Client: How can a small protein hold on to a site made largely of β-strands, with their mix of polar backbone and greasy side chains? The target is a Rieske (2Fe-2S) protein from Bacillota, possibly just one domain of it.

Target: MNSDGGAVKLSVYFDSGDKLKVIVVNTGGNQFRAFADECTHGGNELNYDHERRRLRCSSLGRSEFDLEGNVLKGPAKESLRTYPVDKEAGFLVVTLS

Starting minibinder: QPRRAPRFITFSDGNEAEVIVEERDPDGTLYVVHERIGSRRYRFHAALRDRDGNLRRLSPAEARRRADENGLRDIAAALEALFAFQ

Co-folded model of the target and the binder:
């Protein structure tokens, strides 16, 4: 029922004390995408709308992004930052640059 | 989505993992985590802390079977999203 897609959020703390918020999306077909979980307009977290296959800004609910991180609807004007997702021995591995 | 302060668990080999979701069952606590495996590399998997406090890594398939047996819906949902067992 929910095996076709979904999203998981995570927070990464670096030794510097910096924090990175990430949303990992299962786009279907055993394919995954990882994005910075920060809307490029105001920095608010995103929600994944699986039915419409979009990421939406959580605060104002207005900016929308496709599953490549491209802006579909403003006020955001810049694409979401993306991160590589690989499979290693059956595990998902995300590399945060 | 509002977040609680991050929670970490540490395996016996010293590696740390942040807890994505956890649920208790009769035999202990089951986790889905991302484990730091390099300076900027993170691996998603499951872990079990048994009733004696011993923490070990689980394969996603083993963790899913356990979650299903014990009705751990949050764990099952996280595993389905991350691993697409279909």
């Amino acid at each position: 029922m929910n095996s076709d897609g979904g999203a998981v959020k995570l927070s990464v703390y670096f030794d510097s004390g910096d924090k990175l918020k990430v949303i990992v999306v299962n786009t279907g077909g055993n394919q995954f995408r990882a994005f910075a979980d920060e809307c490029t307009h105001g920095g608010n977290e995103l929600n994944y709308d699986h039915e419409r296959r979009r990421l939406r800004c959580s605060s104002l609910g207005r900016s929308e992004f496709d599953l490549e991180g491209n802006v579909l609807k403003g006020p955001a004007k810049e694409s979401l930052r993306t991160y590589p997702v690989d499979k290693e021995a059956g595990f998902l591995v995300v590399t945060l640059s | 989505q509002p977040r609680r302060a991050p929670r970490f668990i540490t395996f016996s080999d010293g590696n740390e993992a942040e807890v994505i979701v956890e649920e208790r069952d009769p035999d202990g606590t089951l986790y889905v985590v991302h484990e730091r495996i390099g300076s900027r590399r993170y691996r998603f998997h499951a872990a079990l802390r048994d009733r004696d406090g011993n923490l070990r890594r689980l394969s996603p398939a083993e963790a899913r079977r356990r979650a299903d047996e014990n009705g751990l819906r949050d764990i099952a949902a996280a595993l389905e999203a991350l691993f697409a067992f279909q």

Consultant: It has to suit both chemistries at once, and the starting binder has no reliably modelled pose. Every structure and binding outcome here is a prediction, with no affinity measurement behind it. Mutations are always in the binder, and each candidate is compared with the parent sequence, the best design so far.

Client: What is Arg40 to Ile, in a loop with no established contacts, likely to do to binding?

Consultant: Likely nothing. Trading charge for a hydrocarbon leaves the pose uncertain, and the parent sequence stays.

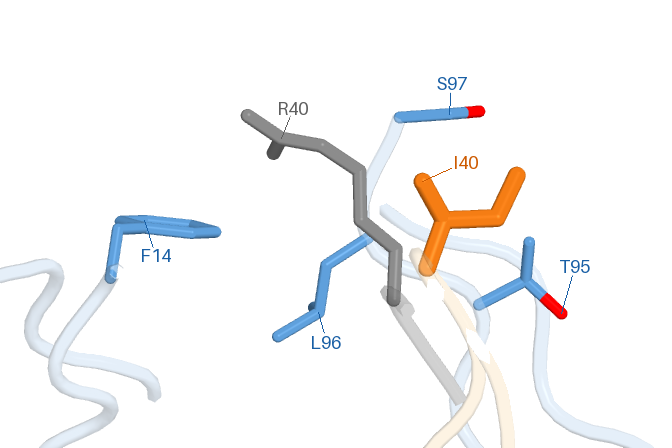
Arg40 to Ile near target Phe14 and Leu96, with the old side chain gray, the new one orange and target residues blue. Only one of the repeated predictions is pictured each time, with dashes for its possible hydrogen bonds; only those that persist from model to model count as bonds in the text.

Client: Is Gln86 to Asp, at the equally unplaced C-terminus, tolerated without loss of affinity?

Consultant: Yes, predicted affinity is about unchanged. The added negative charge brings no dependable pose, so it isn't kept.

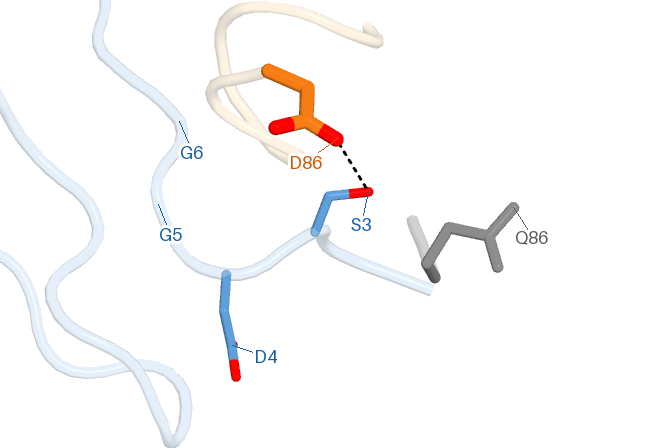
Gln86 to Asp near target Ser3 and Asp4, with the old binder laid onto the new pose.

Client: Could Gln86 to Thr cost the binder some grip?

Consultant: No, the modelled grip stays as before. The pose remains unresolved, and Gln86 stays.

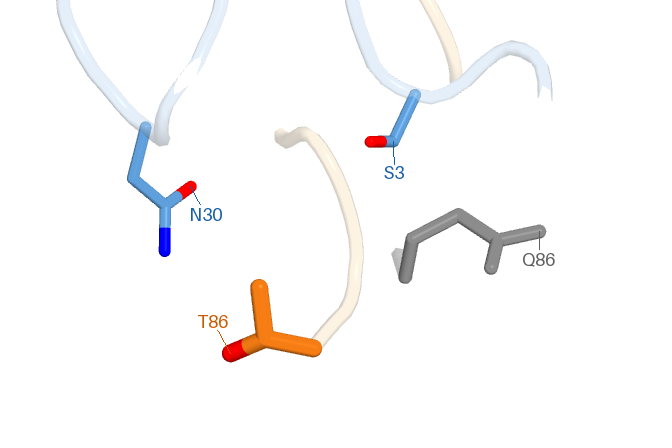
Gln86 to Thr near target Ser3 and Asn30.

Client: Take Phe44 to Val in strand 4, Leu82 to Tyr in helix 2 and Ala84 to Leu in the tail, none with known partners. Does this candidate bind worse than the parent sequence?

Consultant: Yes, it is predicted to bind worse and is dropped. With neither design reliably placed, contacts can't explain why.

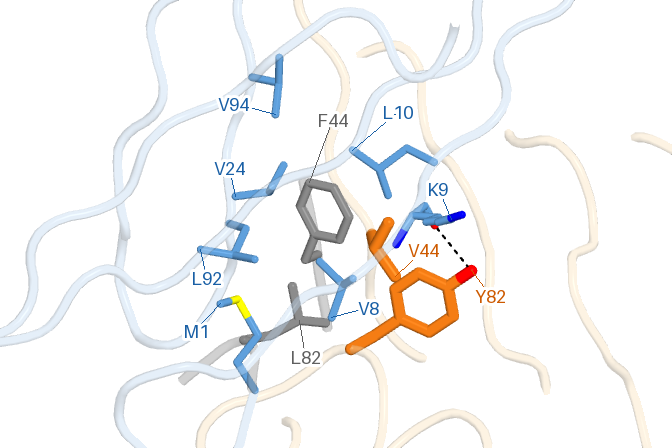
Phe44 to Val and Leu82 to Tyr near target Val8, Leu10 and Leu92.

Client: Tyr42, also in strand 4, has no defined contacts either. What should Tyr42 to Ile do?

Consultant: Likely enhance binding, and this becomes the parent sequence. A pose emerges in which Ile42 rests against target Leu10, Val12 and Leu96, while its backbone hydrogen-bonds to that of Val94. Isoleucine favors strands and probably fits this greasy patch better than a large ring with a hydroxyl.

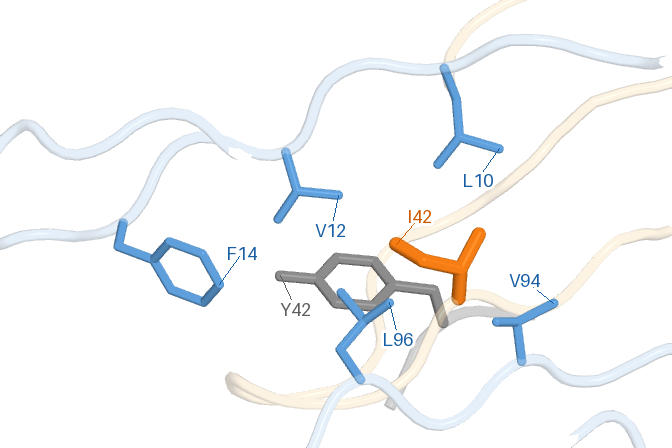
Tyr42 to Ile among target Leu10, Val12, Val94 and Leu96.

Client: Now binder His45 lies against target Phe91, Glu80 meets Ser3, and Phe85 grazes Met1 and Asn30. Are His45 to Leu, Glu80 to Asn and Phe85 to Arg tolerated together?

Consultant: Yes, and predicted affinity improves greatly, so all three carry forward. Leu45 keeps the Phe91 contact, Asn80's backbone bonds to Asn26, and Arg85 touches Ser3. Binder Ile37, Arg41 and Ile42 gain packing on target Val93, Thr95 and Val94 respectively, though two other contacts go. The strands may seat better, but no single mutation can take the credit.

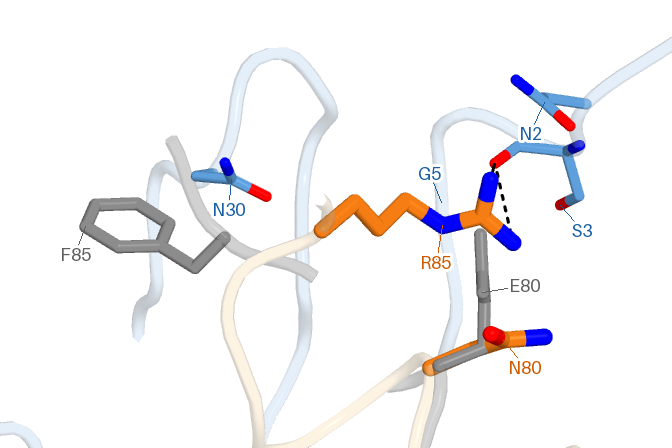
Phe85 to Arg and Glu80 to Asn near target Ser3 and Asn30, with the old binder laid onto the new pose.

Client: His34, in strand 3, covers target Leu10 and Val12 and hydrogen-bonds to the Ser11 backbone. Could His34 to Asn weaken the hold?

Consultant: Yes, the modelled grip loosens sharply, so His34 stays. Asn34 only brushes Leu10, and binder Ile42 loses target Val12. The histidine ring seems to offer packing surface and a well-placed polar atom together, which the smaller amide can't match.

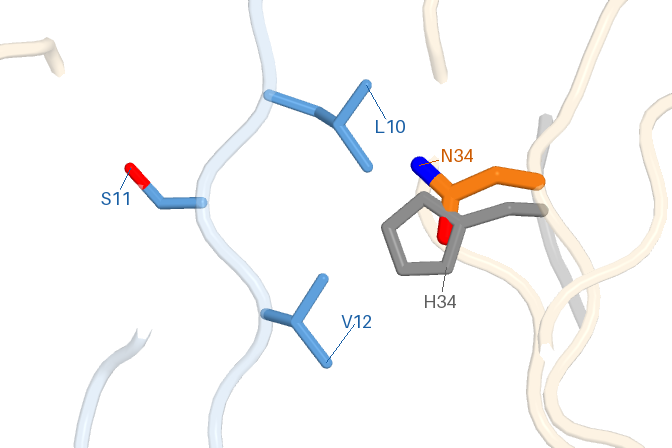
His34 to Asn beside target Leu10, Ser11 and Val12.

Client: Binder Arg36 bonds to target Tyr13's backbone and touches Phe14. Arg43 lies on Phe91 and Val93, while Phe44 contacts Leu10, Leu92 and Val94 and pairs with Leu92's backbone. Is binding worse after Arg36 to Trp, Arg43 to Tyr and Phe44 to Val?

Consultant: Yes, far worse in the prediction, and the candidate is discarded. The pose becomes uncertain again. Three interface residues change shape at once, so the blame can't be divided.

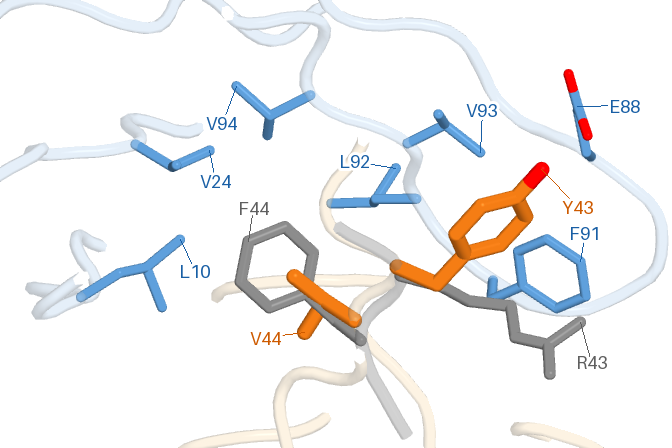
Phe44 to Val and Arg43 to Tyr near target Phe91, Leu92 and Val93.

Client: Leu82 sits against target Val8 and Val24. What is the likely effect of Leu82 to Ile?

Consultant: Likely diminished binding, so Leu82 stays. Ile82 keeps Val8 and swaps Val24 for Leu92, while binder Phe44 picks up Val24. Branching nearer the backbone may rearrange this cluster, though the contacts alone don't explain the loss.

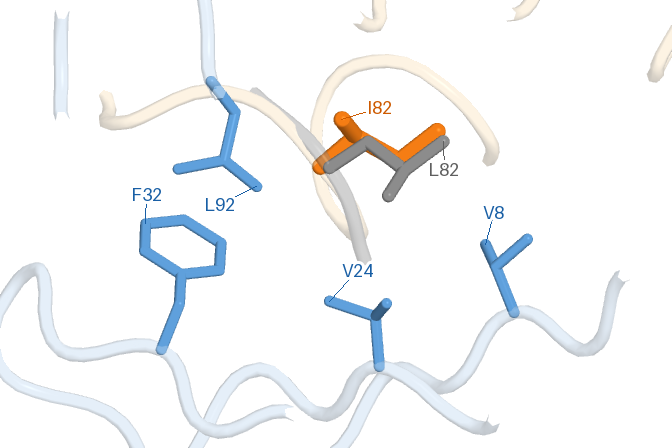
Leu82 to Ile among target Val8, Val24, Phe32 and Leu92.

Client: Binder Arg41 forms a salt bridge with target Glu88 and lies over Val93 and Thr95. Arg43 covers Phe91 and Val93, and Ala84 touches Asn30. Does affinity survive Arg41 to His, Arg43 to Val and Ala84 to Thr?

Consultant: No, much of the predicted affinity is lost, and the parent sequence stands. His41 and Val43 keep the packing and Thr84 bonds to Asn30, but the salt bridge disappears, as do binder Arg40's contacts with target Phe14 and Leu96. Leaving Glu88 without a positive partner plausibly contributes.

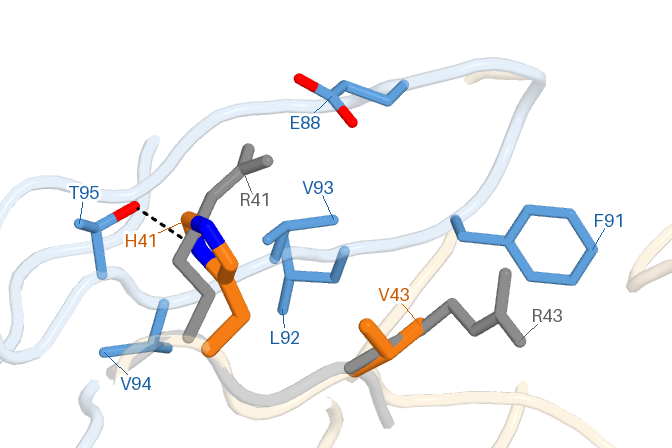
Arg41 to His and Arg43 to Val near target Glu88, Val93 and Thr95.

Client: Binder Arg4 skims target Tyr13, Glu18 leans on it, and Ile42 contacts Val12, Val94 and Leu96. Could Arg4 to Tyr, Glu18 to Val and Ile42 to Val cost some grip?

Consultant: Yes, the computed grip is much looser, and none is kept. Tyr4 still only skims Tyr13, and Val18 loses it. Val42 retains its backbone bond but packs only against Leu96. It may be one carbon too short, though it isn't tested alone.

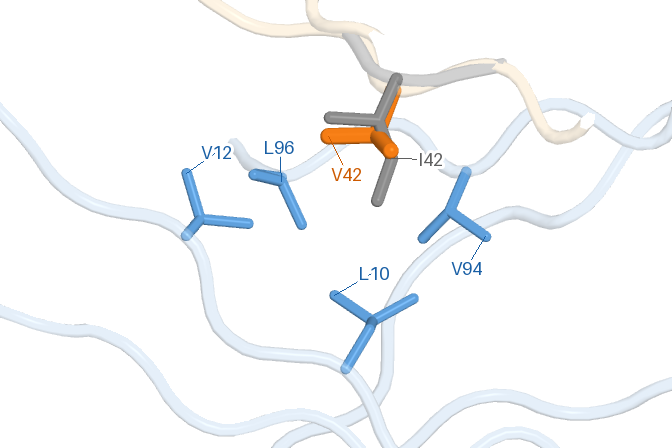
Ile42 to Val among target Leu10, Val12, Val94 and Leu96.

Client: Consider His34 to Leu, Leu82 to Phe and Arg85 to Ser. The old residues meet target Leu10 through Val12, Val8 and Val24, and Ser3, respectively. Is this a worse binder?

Consultant: Yes, it is predicted to bind far worse and is set aside. Leu34 keeps only Leu10, Phe82 only Val8, and Ser85 hardly reaches Asn30. Like asparagine, leucine at 34 loses Val12 and the Ser11 bond, which fits a need for histidine without isolating it.

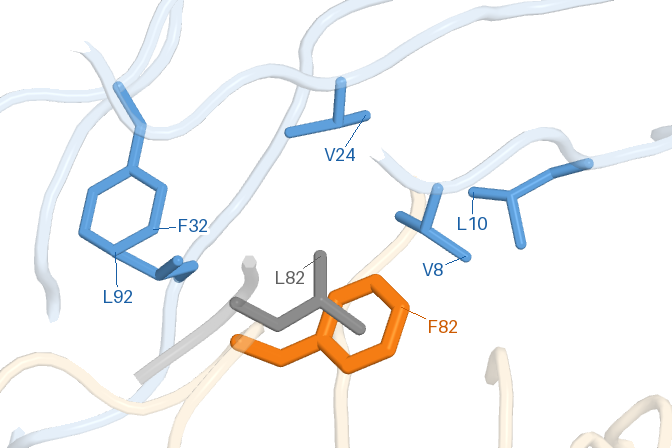
Leu82 to Phe among target Val8, Val24 and Leu92.

Client: Binder Phe44 contacts target Leu10, Leu92 and Val94, Asn80's backbone bonds to Asn26, and Phe83 grazes Asn26 and Phe32. What are Phe44 to Leu, Asn80 to Arg and Phe83 to Gln likely to do?

Consultant: Likely enhance binding, giving a new parent sequence. Leu44 packs only on Leu92 and keeps their backbone pairing, while binder Ile20 gains target Leu10. Arg80 and Gln83 both bond to Asn26 through their backbones, so their side chains' contribution is unclear.

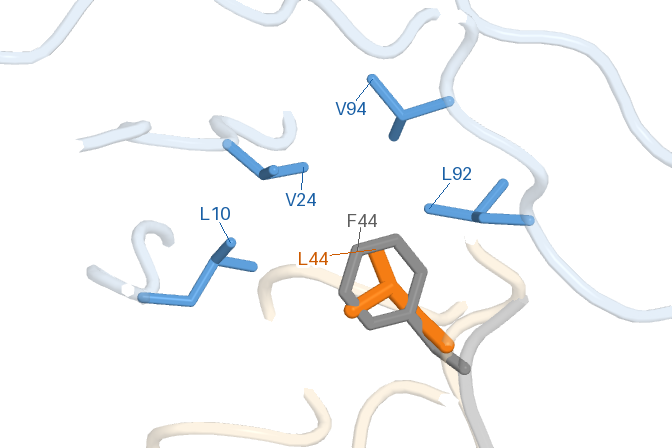
Phe44 to Leu near target Leu10, Val24, Leu92 and Val94.

Client: With Leu44 touching just target Leu92, is the reversal, Leu44 to Phe, tolerated?

Consultant: No, predicted affinity falls, so Leu44 stays. The ring reaches Leu10, Val24, Leu92 and Val94, but binder Ile20 loses Leu10. This isolates a benefit of leucine here, perhaps because it leaves its neighbors room to settle. Touching more residues needn't mean fitting better.

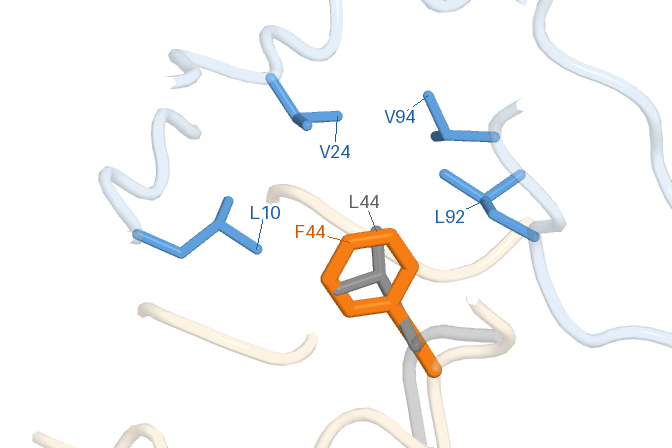
Leu44 to Phe near target Leu10, Val24, Leu92 and Val94.

Client: Ala81, in helix 2, nestles against target Gly6, Ala7 and Val8. Could Ala81 to Leu loosen the grip?

Consultant: Yes, severely in the model, and Ala81 stays. Leu81 touches Gly6 and Asn26 but loses Ala7 and Val8, and binder Arg80's bond to Asn26 breaks. The extra bulk probably props the helix away from the target.

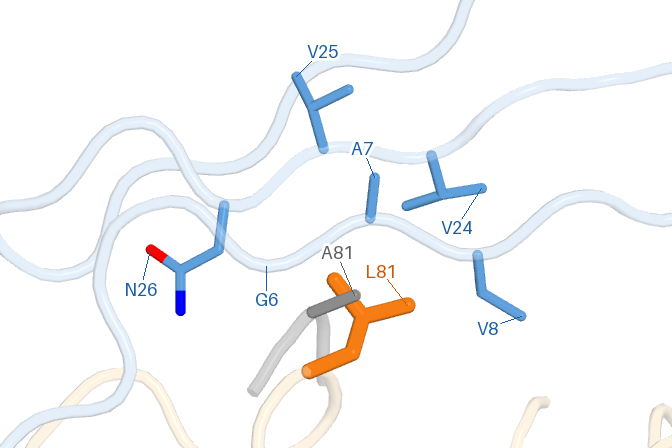
Ala81 to Leu beside target Gly6, Ala7, Val8 and Asn26.

Client: Binder Arg41 still pairs with target Glu88, Arg43 covers Phe91 and Val93, and Ala77 has no steady partner. Is binding worse after Arg41 to Leu, Arg43 to Gly and Ala77 to Gly?

Consultant: Yes, the prediction is far worse, with no trustworthy pose, so the parent sequence stands. Both arginines are gone again, but the glycines could also destabilize the strand and helix.

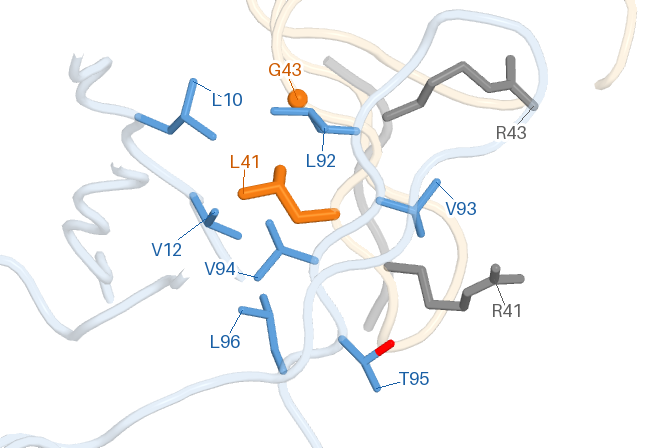
Arg41 to Leu and Arg43 to Gly near target Val93 and Thr95.

Client: In this parent sequence Leu82 touches only target Leu92. What is Leu82 to Ile likely to do now?

Consultant: Likely enhance binding, and it is kept. Ile82 contacts Phe91 and Leu92, binder Ala84 gains target Phe32 and Lys87, and the Glu88 salt bridge passes from Arg41 to Arg43. The same mutation was unfavorable before positions 44, 80 and 83 changed, so its value appears to depend on its surroundings, possibly the room left by Leu44.

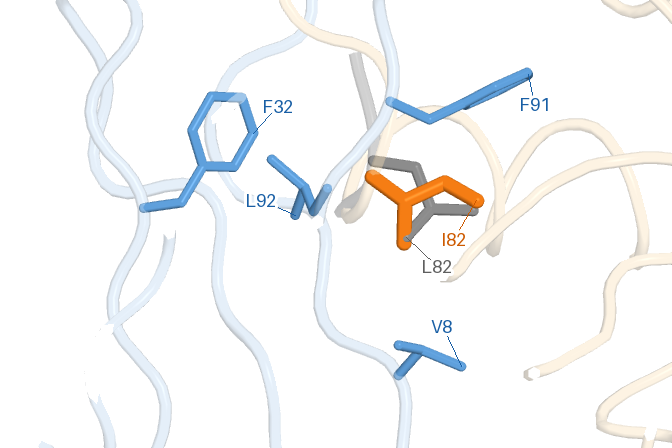
Leu82 to Ile among target Val8, Phe32, Phe91 and Leu92.

Client: Which design comes out best overall?

Consultant: That last candidate, which has a confidently modelled interface and is predicted to bind far better than the start.

Final sequence: QPRRAPRFITFSDGNEAEVIVEERDPDGTLYVVHERIGSRRIRLLAALRDRDGNLRRLSPAEARRRADENGLRDIAAALRAIQARQ

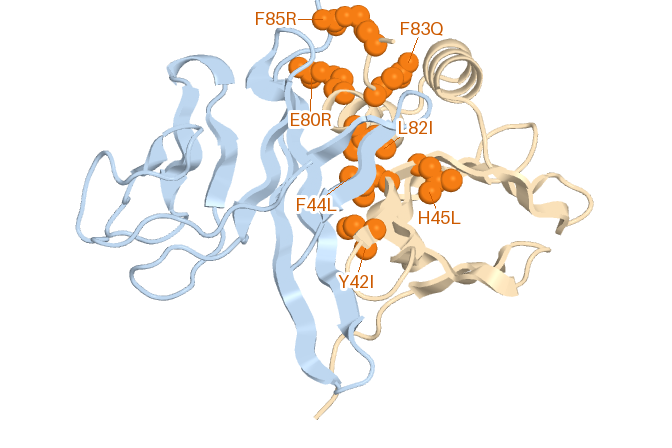
The final complex, with the target pale blue, the binder pale orange and side chains that differ from the start as orange spheres.

Client: So what does this target want from a binder?

Consultant: The predictions favor a strand that pairs with the target's backbone, here through binder positions 40, 42 and 44 to target Leu96, Val94 and Leu92. They favor aliphatic side chains of the right size: Ile42 against Leu10, Val12 and Val94, Leu44 against Leu92 and, in that setting, Ile82 against Phe91 and Leu92. Binder His34 should stay to combine packing with its bond to target Ser11, and position 81 should stay small against Gly6 through Val8.

Less certainly, since they only change in groups, the predictions favor arginines at 41 and 43, lying across target Val93 with one reaching Glu88. They argue against bulk at 81, a phenylalanine at 44 in place of leucine, replacing His34 and removing both arginines together.